The target is a bacterial diguanylate cyclase, or possibly one domain of it: MLKQESITDGLTGLRNRRYFDQRISEEVALSRRYKLPLTLMLVDVDHFKKINDTYGHTVGDEVLKKLSQIILSVVRDSDIVARYGGEEIVIITPNTTKEDAGILAERLREKVEQTKVATIATTQEVVQVTISIGVCALSAVITDQEALLEESDQALYLAKKYGRNRVVISNW

The starting design is a 63-residue minibinder: GLTPLEQFEAILEAYRIELDRILELYAENGGDPKYQRQFKALFKQYNKVYYAKRAWEAREAAQ

Computed backbone of the complex, before any changes:
Amino acid sequence: MLKQESITDGLTGLRNRRYFDQRISEEVALSRRYKLPLTLMLVDVDHFKKINDTYGHTVGDEVLKKLSQIILSVVRDSDIVARYGGEEIVIITPNTTKEDAGILAERLREKVEQTKVATIATTQEVVQVTISIGVCALSAVITDQEALLEESDQALYLAKKYGRNRVVISNW
Amino acid sequence: GLTPLEQFEAILEAYRIELDRILELYAENGGDPKYQRQFKALFKQYNKVYYAKRAWEAREAAQ
């Protein structure tokens, strides 16, 4: 009970930010020791404030829960999925190149775009959202968890700036 | 005066305007690396404020 509350997000059932912070440190260490590819994906729901403003926070919570289910249905068992912020979800993909992580990210983006994430009970209105995704791999120049996260954040910012509903792979 | 949330949003918006201007300069100047460096330096400051806001939001949600 206490252990689950300390590692799990109560709304989505995903891992929480504290679990992510520890796990990414371990995965970076393993990747560097064994020279295995490691990629991070940072996912954000496009226009999430507008969803909450239009439909209320209960619908926004439904969107996050459904998004979490979609992500878990697409990733591998070895991938680590955590809620990083209010509408931000982070995915650690061990043993995965940035090219392969990009393919996975695009598959996720398409799946979310094509999926009903909520239905308004009173009107039967279907709620659909899109996501933007920043992707960064560990490399010779991006060597620790702080750099990996910062470059993923930057890639995500660019994804939103260039029109949202897209994947940006860090190459700066 | 502004609430803490309004203060965070105002600061973040000011950073976004400047970041966007640097991206324009980068594109206008053929991808000159000096603009990439300027963007990265400013983005680091933006990101610090972004995560300070997230930490504040987390404390408010815990109450």
């Amino acid at each position: 009970m206490l252990k689950q509350e300390s590692i799990t997000d109560g709304l989505t059932g995903l891992r929480n930010r504290r679990y992510f912070d520890q796990r990414i440190s371990e995965e970076v260490a393993l990747s560097r020791r064994y020279k295995l590819p490691l990629t991070l994906m940072l996912v954000d729901v496009d226009h999430f404030k507008k969803i909450n403003d239009t439909y209320g926070h209960t619908v926004g919570d439904e969107v996050l829960k459904k998004l979490s289910q979609i992500i878990l249905s697409v990733v591998r068992d070895s991938d680590i999925v955590a809620r990083y912020g209010g509408e931000e979800i982070v995915i650690i993909t061990p043993n995965t190149t940035k090219e392969d992580a990009g393919i996975l990210a695009e598959r996720l983006r398409e799946k979310v775009e094509q999926t009903k994430v909520a239905t308004i009970a009173t009107t039967q209105e279907v709620v659909q959202v899109t996501i933007s995704i920043g992707v960064c791999a560990l490399s010779a120049v991006i060597t620790d968890q702080e750099a990996l996260l910062e470059e993923s954040d930057q890639a995500l910012y660019l994804a939103k700036k260039y029109g949202r509903n897209r994947v940006v792979i860090s190459n700066w | 005066g502004l609430t803490p949330l309004e203060q965070f949003e105002a600061i973040l918006e000011a950073y976004r305007i400047e970041l966007d201007r640097i991206l324009e300069l980068y594109a206008e100047n053929g991808g000159d690396p000096k603009y990439q460096r300027q963007f990265k330096a400013l983005f680091k400051q933006y990101n610090k404020v972004y995560y300070a806001k997230r930490a504040w939001e987390a404390r408010e949600a815990a109450q």

The site centres on a target helix bearing acidic E150, E151 and D153, then Q154, Y157, L158 and K161. W172 lies at one end, and Y84, G85, E87 and E88 at the other. The binder covers it with two helices. Residues numbered above 63 always belong to the target. All structures here are computed, as is every verdict on whether binding rises, falls or holds.

## Round 1: F39L and Y46F

Mutating F39L and Y46F in helix 2 sends computed binding sharply down. F39 lay against the target's Q154, Y157 and W172, and Y46 against Y157. The variant has no reliable placement, so the loss cannot be traced to either the smaller leucine or the missing hydroxyl. The start remains the working design.

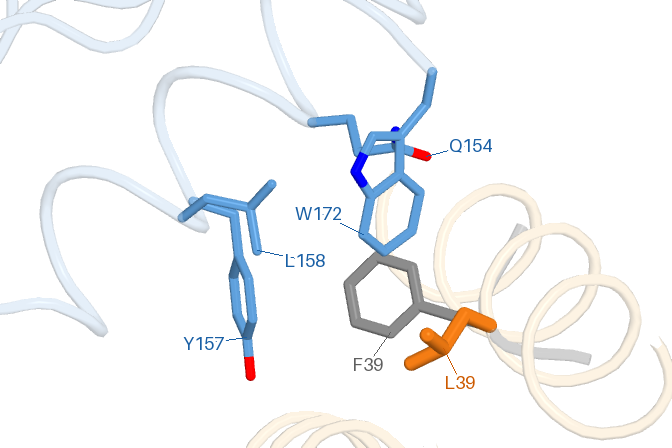
F39L overlaid on the earlier pose near Q154, Y157 and W172, with the old side chain gray, the new orange and target residues blue. Here and below, any dashes link polar atoms that lie close in one sampled model; the discussion ignores those that don't recur across predictions.

## Round 2: L23Y

With L23Y in helix 1, computed binding drops steeply. Leucine nestled against the target's L158 and W172, whereas the tyrosine variant cannot be placed with confidence. The bulky ring may not fit this hydrophobic spot. L23 stays.

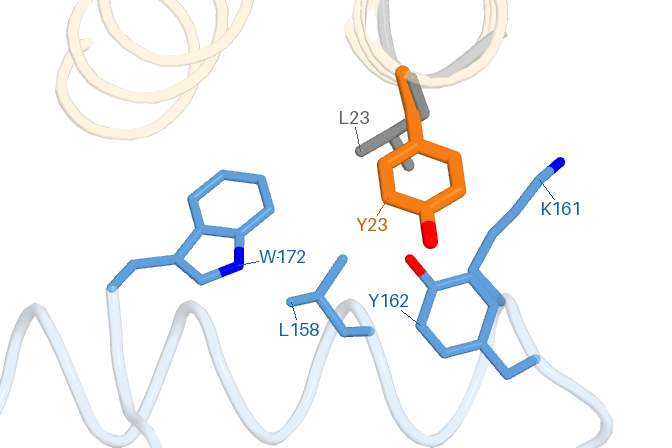
L23Y overlaid on the earlier pose, beside L158, K161 and W172.

## Round 3: Y51R

Y51R in helix 2 raises computed binding. Tyrosine touched the target's Y84 and hydrogen-bonded to D153. Arginine still touches Y84 and forms salt bridges with both E88 and D153. Its positive charge plausibly suits this acidic patch, although binder K44 loses its bridge to E150. R51 enters the working design.

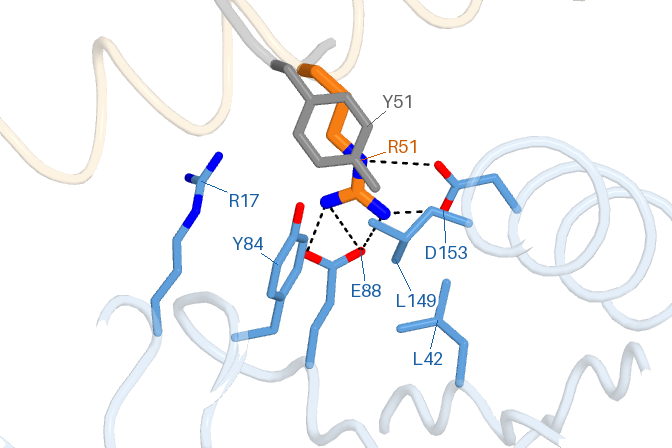
Y51R among the target's Y84, E88 and D153.

## Round 4: R16F and L23M

Two helix 1 mutations, R16F and L23M, take computed binding far down. R16 rested on the target's Y157, and L23 on L158, K161 and W172. No dependable pose emerges. This second loss involving position 23 suggests that leucine's shape matters, but R16F could be responsible. Neither is kept.

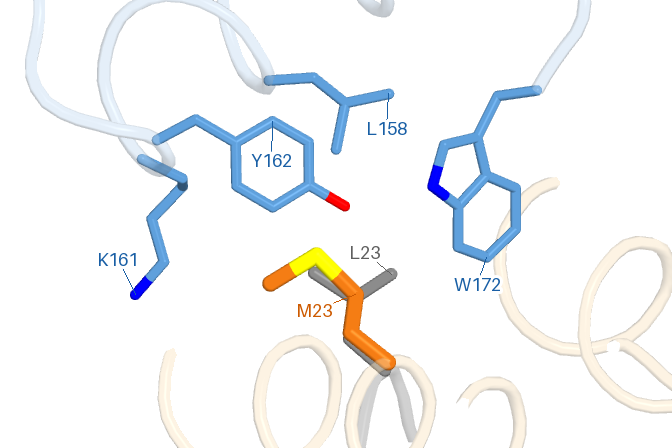
L23M near the target's L158, K161 and W172.

## Round 5: Y50L and R51Y

Pairing Y50L with the reversion R51Y in helix 2 leaves computed binding about level. Leucine gives up Y50's hydrogen bond to the target's E88 and only grazes the surface. Y51 replaces arginine's salt bridges with hydrogen bonds to D153 and the E150 backbone. New binder contacts with Y157 and W172 may compensate, so arginine is not the only workable residue here. The working design is unchanged.

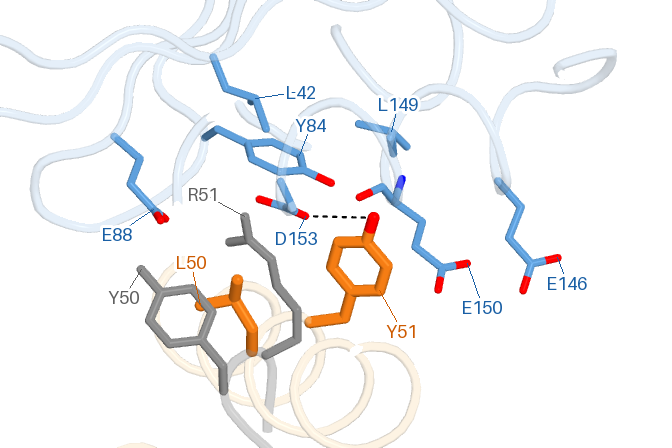
R51Y and Y50L beside E88, E150 and D153.

## Round 6: Q36S and K40R

Computed binding goes down with Q36S and K40R in helix 2. Both positions still touch the target's W172, and R40 retains lysine's salt bridge to E151. Binder K44 even regains its bridge to E150, so the contacts do not explain the decline. Both mutations are dropped.

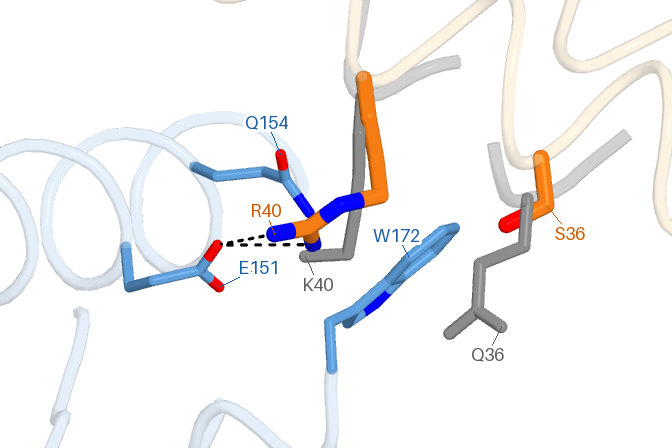
K40R and Q36S with E151, Q154 and W172.

## Round 7: R16E and R54K

R16E in helix 1 and R54K in helix 2 together lift computed binding. Glutamate leans on the target's Y157 as arginine did. Lysine keeps the salt bridge to E87 but not the one to E88. Elsewhere, binder Y26 reaches W172 and K40 hydrogen-bonds to that residue's backbone. Closer seating there may help, though neither mutation can be credited alone. Both join the working design.

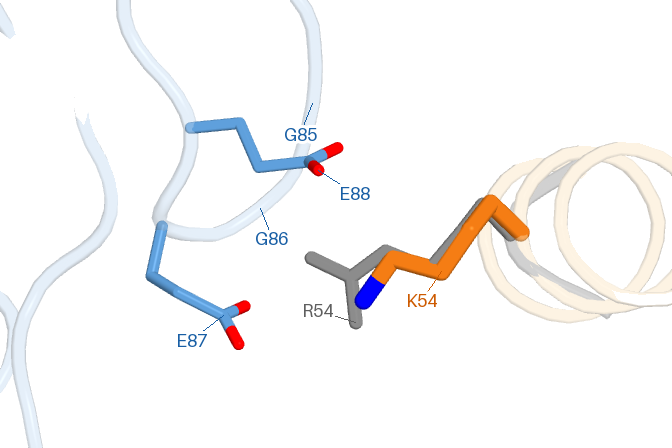
R54K beside the target's G85, E87 and E88.

## Round 8: F43L and R51Y

When F43L accompanies R51Y in helix 2, computed binding plunges. F43 spanned the target's D153, Q154 and Y157, while R51 bridged E88 and D153. The variant's position is uncertain. Since Y51 was tolerated in round 5, loss of the broad phenyl ring is the likelier cause. The pair is discarded.

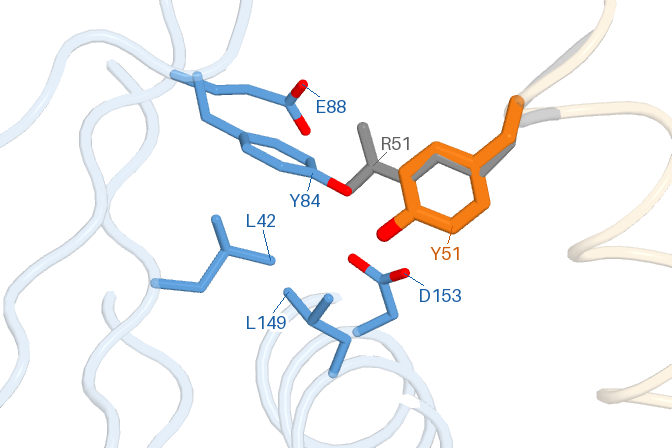
R51Y overlaid on the earlier pose, near Y84, E88 and D153.

## Round 9: N47H and Y50R

With N47H and Y50R in helix 2, computed binding goes up. Histidine preserves asparagine's hydrogen bond to the target's D153 and extends its packing to L149 and E150. Arginine replaces tyrosine's hydrogen bond to E88 with salt bridges to E88 and D153. Broader packing and charge pairing together appear to outweigh any repulsion between R50 and the target's K160. Both are carried forward.

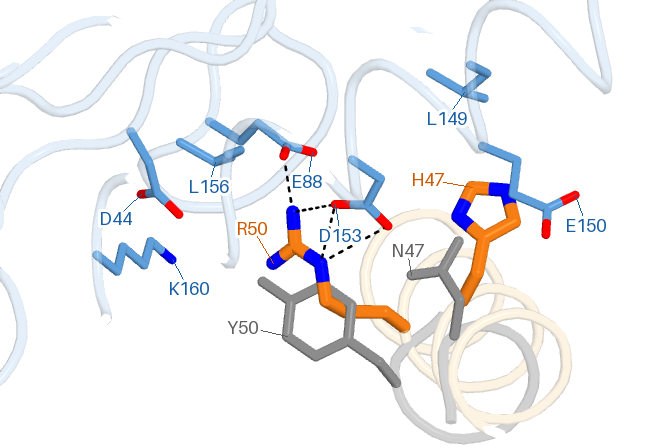
Y50R and N47H among E88, L149, D153 and K160.

## Round 10: D20N and A58T

D20N in helix 1, combined with A58T in helix 2, lowers computed binding. Asparagine keeps the hydrogen bond to the target's Y157 but, being neutral, loses the salt bridge to K161. Threonine only brushes the target's R17, against which alanine sat. Binder R51 also loses both salt bridges. The missing charge pairs probably contribute, and the working design stands.

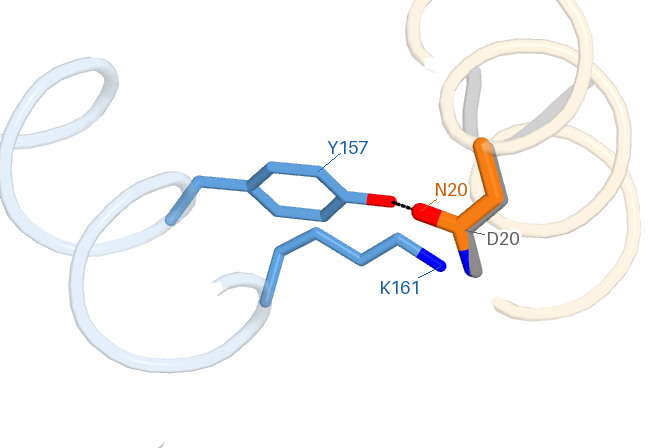
D20N next to the target's Y157 and K161.

## Round 11: T3S

T3S, in the binder's N-terminal loop, leaves computed binding essentially unchanged. Neither side chain makes lasting contact with the target, so removing a methyl group presumably matters little. T3 is retained.

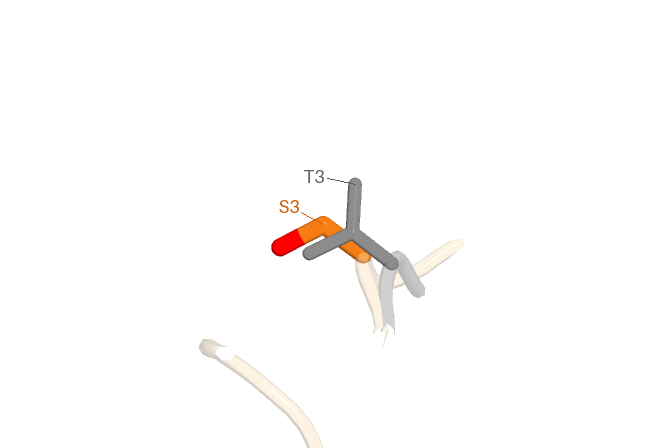
T3S, with no target residue close enough to draw.

## Round 12: E16V and F43R

Introducing E16V in helix 1 and F43R in helix 2 cuts computed binding heavily. Both original residues lay against the target's Y157, but the binder now adopts a different pose. V16 scarcely reaches W172, while R43 touches A147 and forms salt bridges with E150 and E151. The new charge pairs apparently cannot replace the aromatic packing. Neither mutation is adopted.

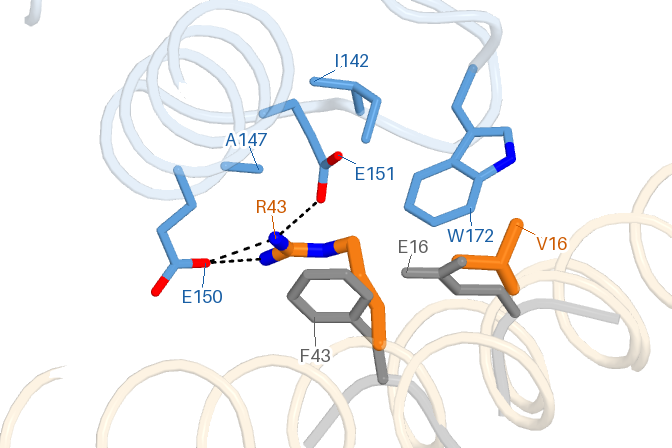
F43R and E16V with A147, E150, E151 and W172, the old binder overlaid on the new pose.

## Round 13: P4T and Q45P

Computed binding holds roughly steady after P4T in helix 1 and Q45P in helix 2. Neither position engages the target consistently, before or after. Proline usually disturbs a helix, so this result should not be read as proof that the fold is unharmed. The working design stays as it is.

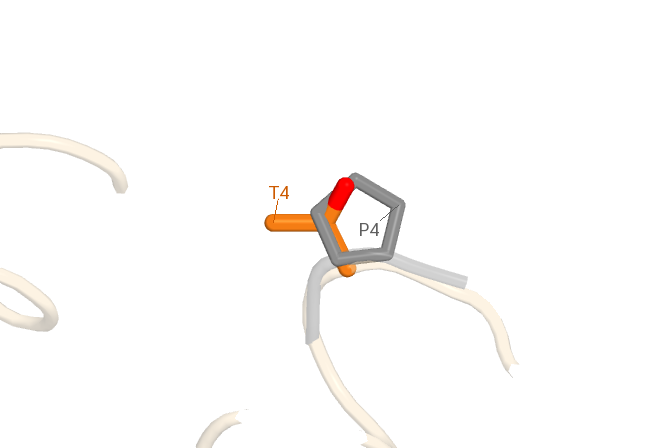
P4T, with no target residue within drawing range.

## Round 14: F39Y and E57Q

The helix 2 pair F39Y and E57Q brings computed binding down. Y39 still meets the target's Q154 and W172 but loses Y157. Q57 stays against G85 and G86 without glutamate's hydrogen bond to the G86 backbone. Binder L23, Y26 and K40 also shed contacts, hinting that the added hydroxyl unsettles the packing near W172, though E57Q may contribute. Both are set aside.

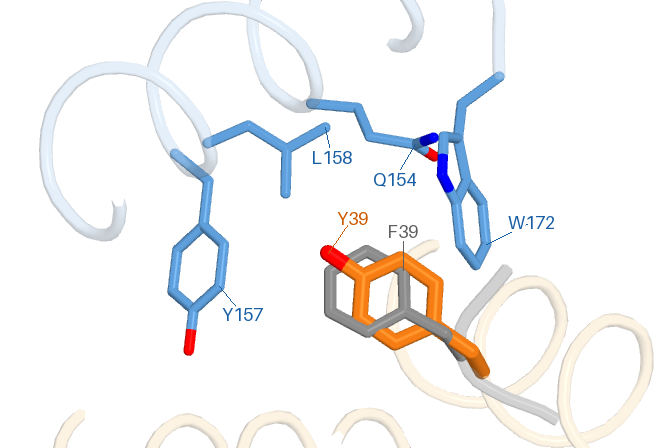
F39Y among Q154, Y157, L158 and W172.

## Round 15: Y15F and W56Y

Y15F in helix 1 and W56Y in helix 2 make little difference to computed binding. Both are aromatic exchanges at positions with no persistent target contact in either form, which probably explains the tolerance. Neither is carried forward.

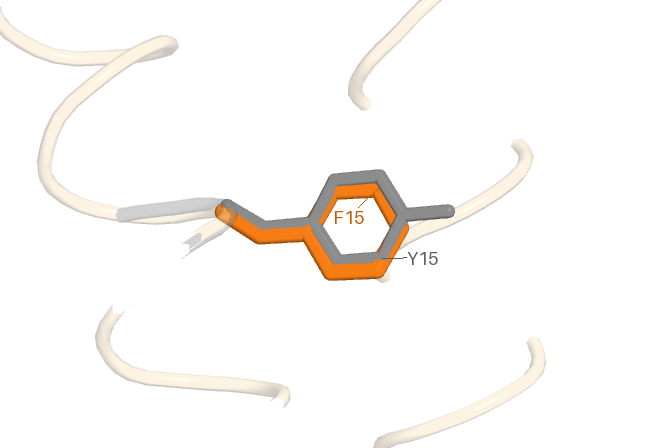
Y15F, with no target residue near enough to show.

## Round 16: K54Q and A58P

After K54Q and A58P in helix 2, computed binding falls. Lysine formed a salt bridge with the target's E87 and a hydrogen bond to the G85 backbone. Glutamine loses both, bonding instead to E88 and, through the backbone, to the target's R17. Proline gives up alanine's contact with R17. Lost charge, helix distortion or both could be responsible, and the working design is retained.

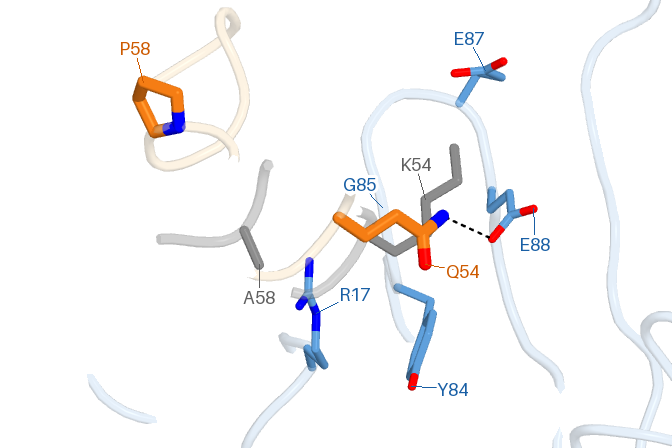
K54Q and A58P near the target's R17, G85, E87 and E88.

## What the target wants

The best design is the one from round 9, carrying R16E, N47H, Y50R, Y51R and R54K. Its predicted binding is far above that of the start, and its interface is modelled with confidence.

Final sequence: GLTPLEQFEAILEAYEIELDRILELYAENGGDPKYQRQFKALFKQYHKVRRAKKAWEAREAAQ

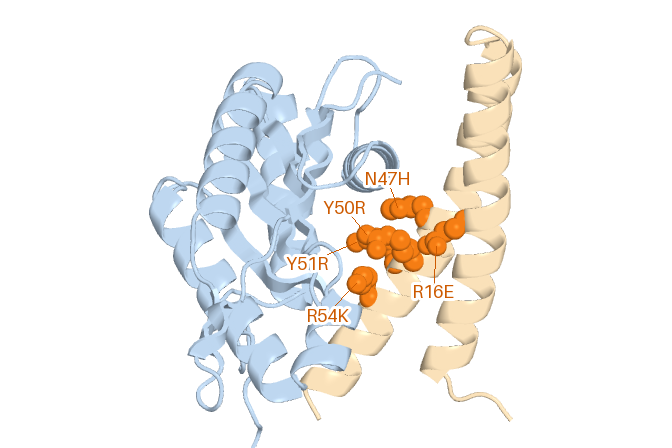
The final complex, with the target pale blue, the binder pale orange and the mutated side chains as orange spheres.

The predictions favor a snug hydrophobic contact around the target's Y157, L158 and W172. The binder supplies it with leucine at 23 and phenylalanine at 39 and 43, supported by L19, Y26 and Y46. Every variant altering 23, 39 or 43 loses computed binding, although only L23Y was tested alone.

Around this core, the predictions favor complementary charge. Binder R50, R51 and K54 face the acidic E87, E88 and D153, with H47 packing and hydrogen-bonding alongside. K40 and K44 pair with E151 and E150, and acidic D20 pairs with K161.

On this evidence, avoid resizing the core side chains or making them polar, and be wary of neutralizing D20 or K54. Mutations at positions that do not touch the target bring no predicted gain.